Biochemist: The target is a putative toxin-antitoxin system toxin component, PIN family, from Candidatus Roizmanbacteria.

Target sequence: MIKVVLDTNIIVSAIVFGGKPRDIIYLIQEGKVQAFVSSFILYELKEVLTKKFNFNDEKLSEVEDLINKNFVSVSPKDSLKMIKSYPIDNKILEVAVESKADYLITGDKKHILPLKKIRKTKIVLAEEFLLTIKKGRSL

Starting nanobody, numbered sequentially: EVQLVESGGGQVETGGSLRLSCQASGSAFSRMDLAWFRQRPGKEREFVATITALLDYITYGSSVKGRFTISRDNAKSTVYLQMNSLKPEDTAVYYCYATYRGKPSWGQGTQVTVSS

Structural biologist: All structures and binding effects here are computed, with none tested experimentally.

Biochemist: What do L55F and Y57H do in the binder's CDR2?

Structural biologist: The mutant ranks far lower than the start. Binder Phe55 adds contact with target Leu66 but loses leucine's backbone hydrogen bond to Lys59. His57 keeps tyrosine's packing against target Val16 and Phe55, but not Phe53. The smaller, more polar ring may suit that hydrophobic patch poorly.

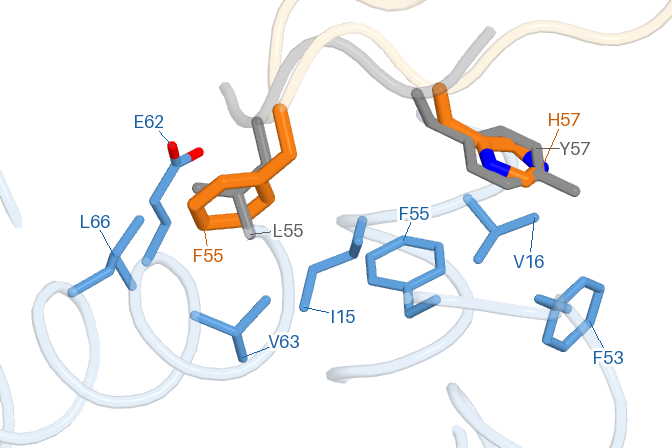
L55F and Y57H, old side chains gray and new orange, with target residues including Val16, Phe53 and Leu66 in blue. These views use one predicted model apiece and draw its polar contacts as dashes; the text follows the consensus of the predictions, so the two can differ.

Biochemist: What about L55R, D56E and Y57N in that loop?

Structural biologist: These are computed to be highly unfavorable, and no reliable binding arrangement emerges. Plausibly, arginine brings charge where leucine met target Ile15 and Val63, while asparagine cannot replace tyrosine's aromatic surface.

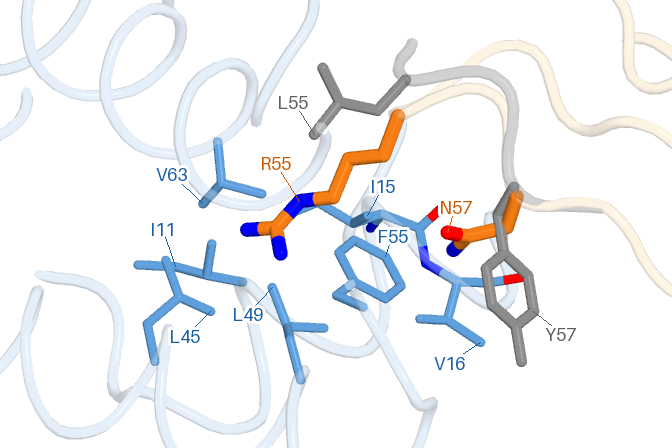
L55R and Y57N overlaid on the earlier pose, near target Ile15, Val16, Phe55 and Val63.

Biochemist: And R31Y in CDR1 with R101H in CDR3?

Structural biologist: The mutant ranks lower. Binder Tyr31 still lies against target Tyr26, but loses the backbone hydrogen bond to it and the salt bridge to Glu30. Binder Asp33 also loses its salt bridge to target Arg22. Those losses may outweigh gains such as His101's contacts with target Asp23 and Tyr26.

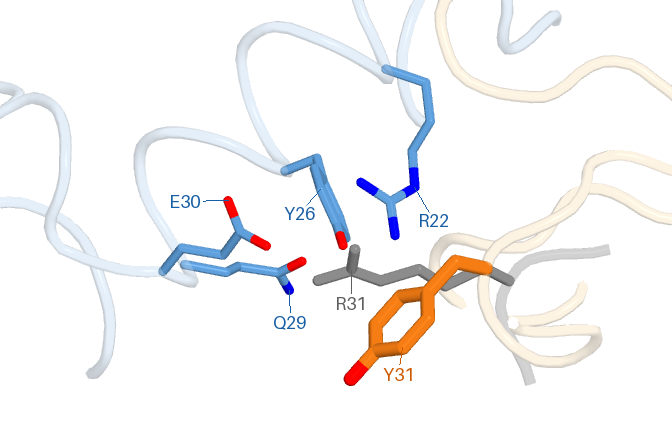
R31Y with target Arg22, Tyr26, Gln29 and Glu30.

Biochemist: How do L54Y, Y57T and R101V fare?

Structural biologist: A much weaker binder is expected, with uncertain placement. Binder Leu54 in CDR2 had nestled among target Ile15, Arg22, Ile25 and Leu66. Tyrosine may crowd that space, while threonine at 57 probably leaves the neighboring aromatic patch uncovered.

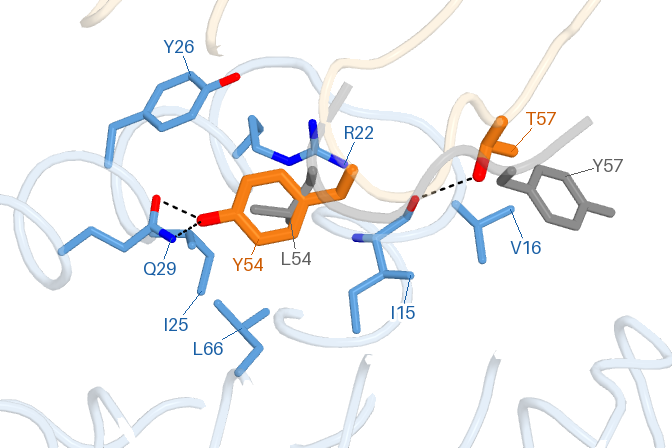
L54Y and Y57T near target Ile15, Val16, Arg22 and Ile25.

Biochemist: What happens with L55F, D56N and R101Y?

Structural biologist: This mutant ranks higher and becomes the running best, carrying all three substitutions forward. Binder Phe55 reaches target Leu66 while keeping the Lys59 backbone bond, and position 56 stays peripheral. Where Arg101 only grazed the target, Tyr101 rests against Asp23, Tyr26 and Leu27, hydrogen-bonds to Glu30 and makes a backbone bond to Asp23. Broader packing probably helps, though no substitution can take sole credit.

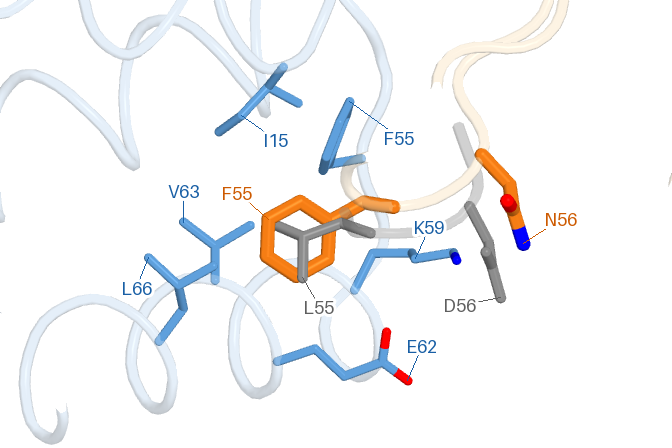
L55F and D56N near target Ile15, Lys59, Val63 and Leu66.

Biochemist: From there, what about M32F, F55L and Y100N, one in each CDR?

Structural biologist: They are computed to be very unfavorable. Binder Phe32 loses methionine's faint contacts, Leu55 leaves target Glu62, and Asn100 gives up tyrosine's packing against target Tyr26. Binder Arg31 and Asp33 also lose hydrogen bonds, suggesting that CDR1 is disturbed.

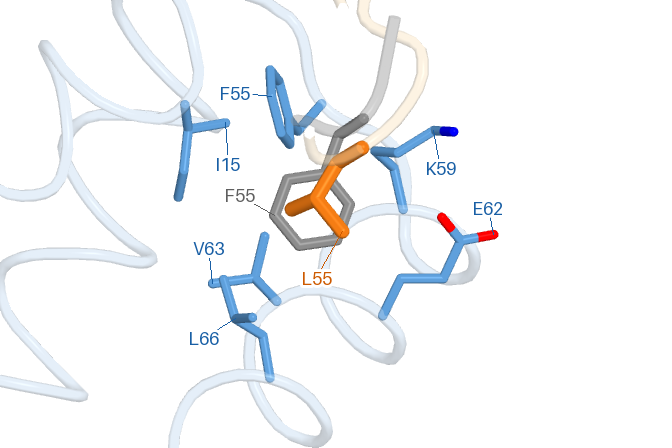
F55L with target Ile15, Glu62, Val63 and Leu66.

Biochemist: And F55W with G102L in CDR3?

Structural biologist: That ranks far lower than the running best, which the contacts don't readily explain. Binder Trp55 adds contact with target Phe55 and trades the Lys59 backbone bond for a hydrogen bond to Glu62. Leu102 keeps glycine's backbone bond to target Asp23 and adds contact with Lys20. Strain from the extra bulk is one possibility.

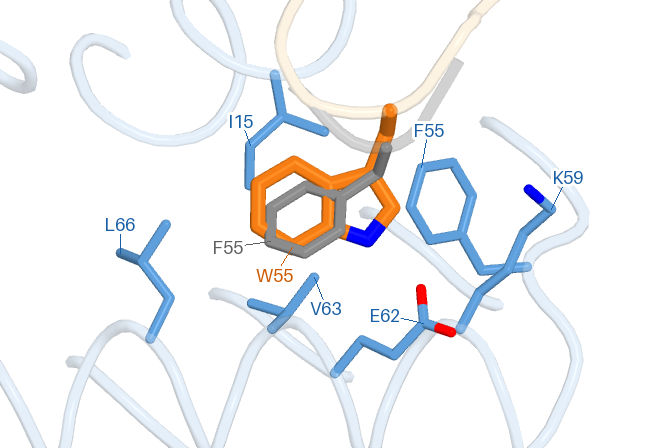
F55W with target Phe55, Lys59, Glu62 and Leu66.

Biochemist: What comes of A53G and Y57L in CDR2?

Structural biologist: The mutant is expected to be a much weaker binder. Position 53 makes little contact either way. Binder Leu57 still meets target Phe55 but shifts from Val16 and Phe53 to Ile15 and Lys59, while binder Asp33 and Thr52 lose hydrogen bonds. Leucine may cover the patch badly, or glycine may loosen the loop.

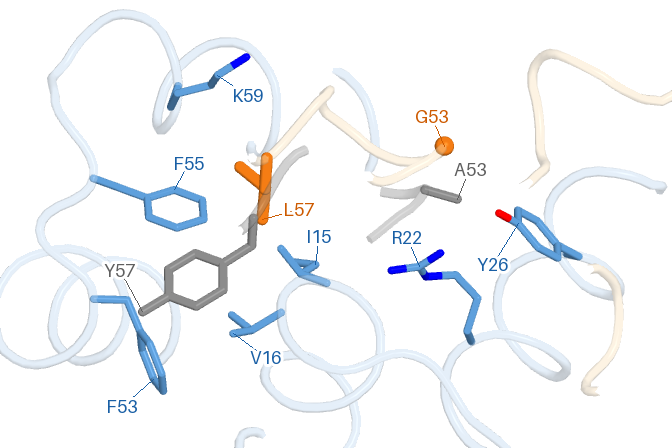
Y57L and A53G near target Val16, Arg22, Phe53 and Phe55.

Biochemist: How about L54T with Y57G?

Structural biologist: It ranks far lower, and the models settle on no dependable complex. Binder Leu54 had touched target Ala14, Ile15, Arg22 and Ile25, and Tyr57 the aromatic patch. Shrinking both presumably removes much of the buried hydrophobic surface.

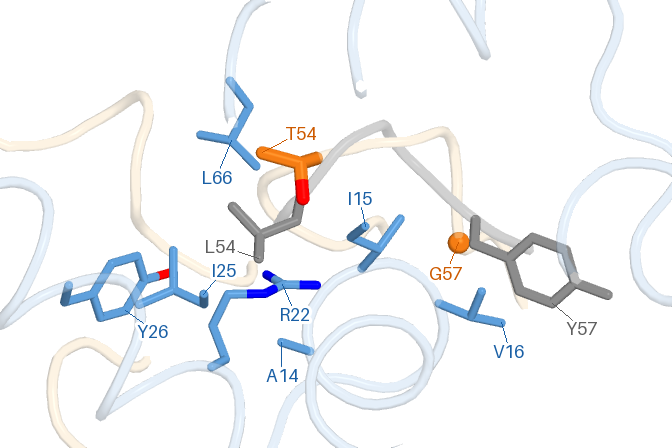
L54T and Y57G near target Ala14, Ile15, Val16 and Ile25.

Biochemist: And R31L with Y101H?

Structural biologist: The pair is computed to be strongly unfavorable. Binder Leu31 keeps its contacts with target Tyr26 but cannot form the Glu30 salt bridge. His101 still meets target Asp23 and Tyr26, but loses Leu27 and Glu30. Binder Asp33 and Thr52 lose hydrogen bonds too, so the cost may be spread widely.

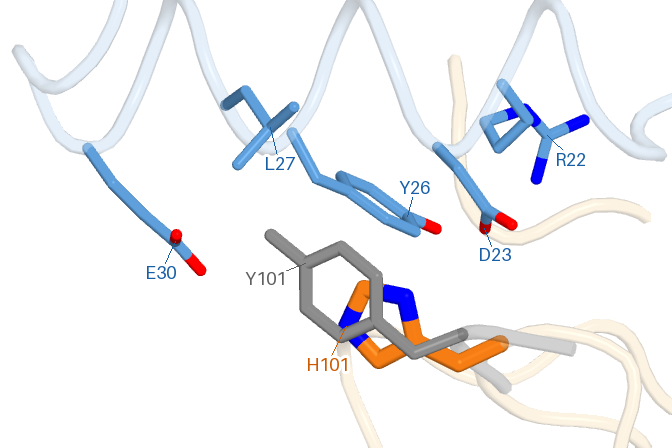
Y101H with target Asp23, Tyr26, Leu27 and Glu30.

Biochemist: What do D33Y in CDR1 and F55H give?

Structural biologist: A far weaker binder is expected, and its position cannot be trusted. Binder Asp33 had paired with target Arg22 and bonded to the Gly19 backbone, a role that bulky, neutral tyrosine seems unlikely to fill. Histidine may also be too polar beside target Ile15, Val63 and Leu66.

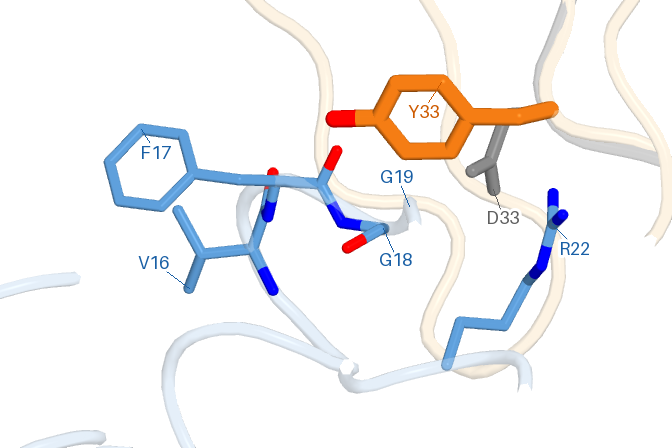
D33Y overlaid on the earlier pose, near target Phe17, Gly18, Gly19 and Arg22.

Biochemist: What about R31H and F55L?

Structural biologist: This mutant ranks lower. Binder His31 holds on to target Tyr26 without the Glu30 salt bridge, as suits a shorter, mostly neutral side chain. Leu55 no longer reaches target Leu66. Either loss could account for the drop.

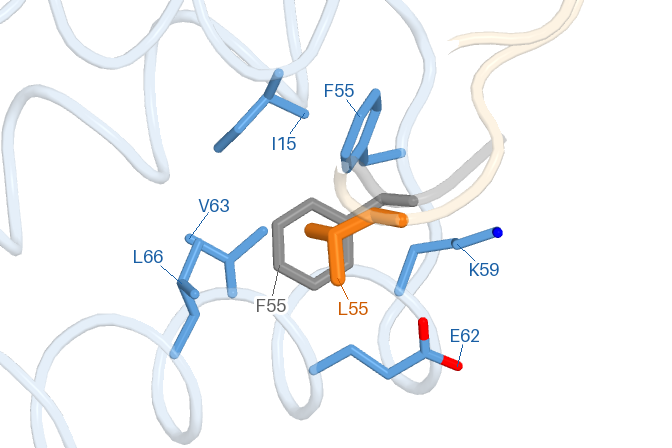
F55L beside target Ile15, Lys59, Val63 and Leu66.

Biochemist: And T52V in CDR2 with Y101M?

Structural biologist: These substitutions are computed to be favorable, and both join the running best. Binder Val52 gives up threonine's hydrogen bond to the target Ile15 backbone but packs against Val16 as well as Phe17. Met101 retains tyrosine's contacts with target Asp23, Tyr26 and Leu27, without the Glu30 hydrogen bond. Nonpolar fit may matter more here than the lost bonds.

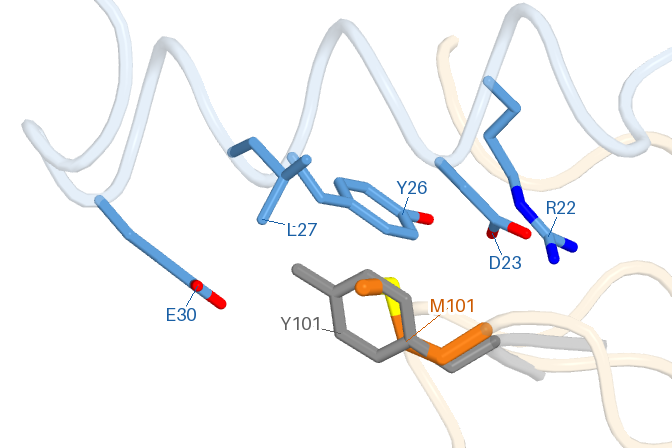
Y101M with target Asp23, Tyr26, Leu27 and Glu30.

Biochemist: How do V52F and L54I fare on that design?

Structural biologist: They rank far lower, with no credible docking. Phenylalanine may be too large for valine's place against target Val16 and Phe17. Isoleucine branches nearer the backbone than leucine and may fit poorly beside target Ile15 and Ile25.

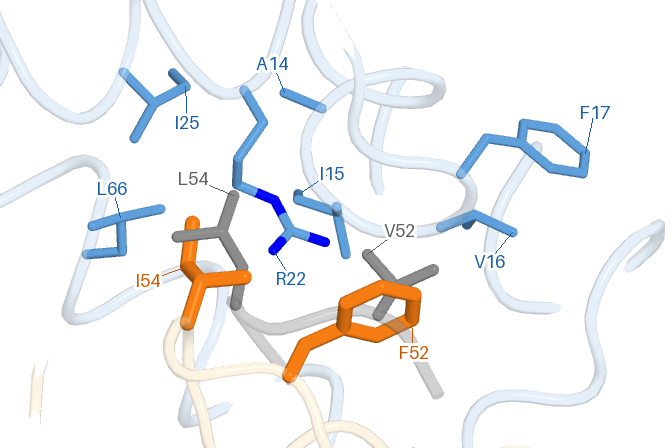
L54I and V52F near target Ile15, Val16, Phe17 and Ile25.

Biochemist: What about D33T and F55L, with T99L in CDR3?

Structural biologist: The mutant is expected to be a much weaker binder. Binder Thr33 hydrogen-bonds to target Arg22 but loses the salt bridge and the Gly19 bond. Leu99 only brushes Arg22, where threonine was hydrogen-bonded. Leu55 leaves target Glu62, and binder Met101 loses target Tyr26 and Leu27. A looser hold on Arg22 may unsettle the surrounding interface.

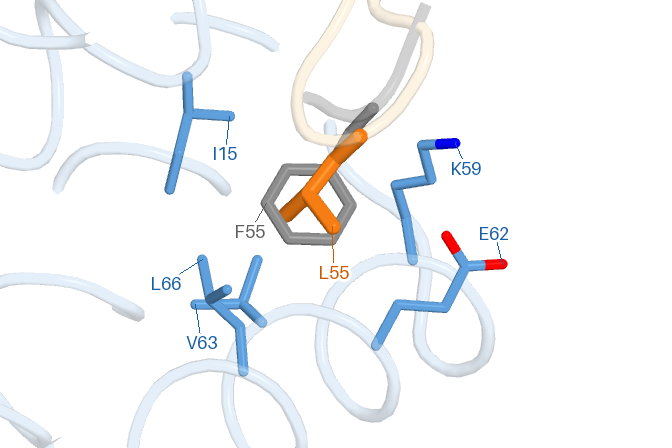
F55L near target Ile15, Lys59, Glu62 and Leu66.

Biochemist: Which design is best overall?

Structural biologist: The one carrying T52V, L55F, D56N and R101M. It ranks far higher than the start, with a confidently predicted interface.

Its sequence: EVQLVESGGGQVETGGSLRLSCQASGSAFSRMDLAWFRQRPGKEREFVATIVALFNYITYGSSVKGRFTISRDNAKSTVYLQMNSLKPEDTAVYYCYATYMGKPSWGQGTQVTVSS

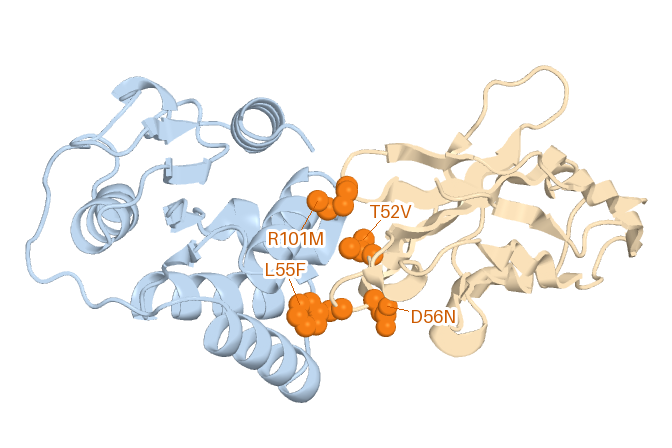
The final complex, target pale blue and binder pale orange, with side chains that differ from the start as orange spheres.

Biochemist: What does this target want from a binder?

Structural biologist: The predictions favor a closely fitted hydrophobic CDR2. That means compact Val52 against target Val16 and Phe17, Leu54 against Ile15 and Ile25, Phe55 against Val63 and Leu66, and aromatic Tyr57 over target Phe53 and Phe55.

They also favor complementary charges in CDR1, with binder Arg31 pairing with target Glu30 and binder Asp33 with target Arg22. In CDR3, Thr99 hydrogen-bonds to that same arginine, Tyr100 and Met101 cover target Tyr26, and positions 101 and 102 make backbone bonds to target Asp23.

Because substitutions always come in groups, individual preferences remain inferences. Still, the predictions argue against removing the CDR1 charges, shrinking Tyr57, reshaping Leu54, putting polar residues at 55, or adding much bulk at 52 or 102.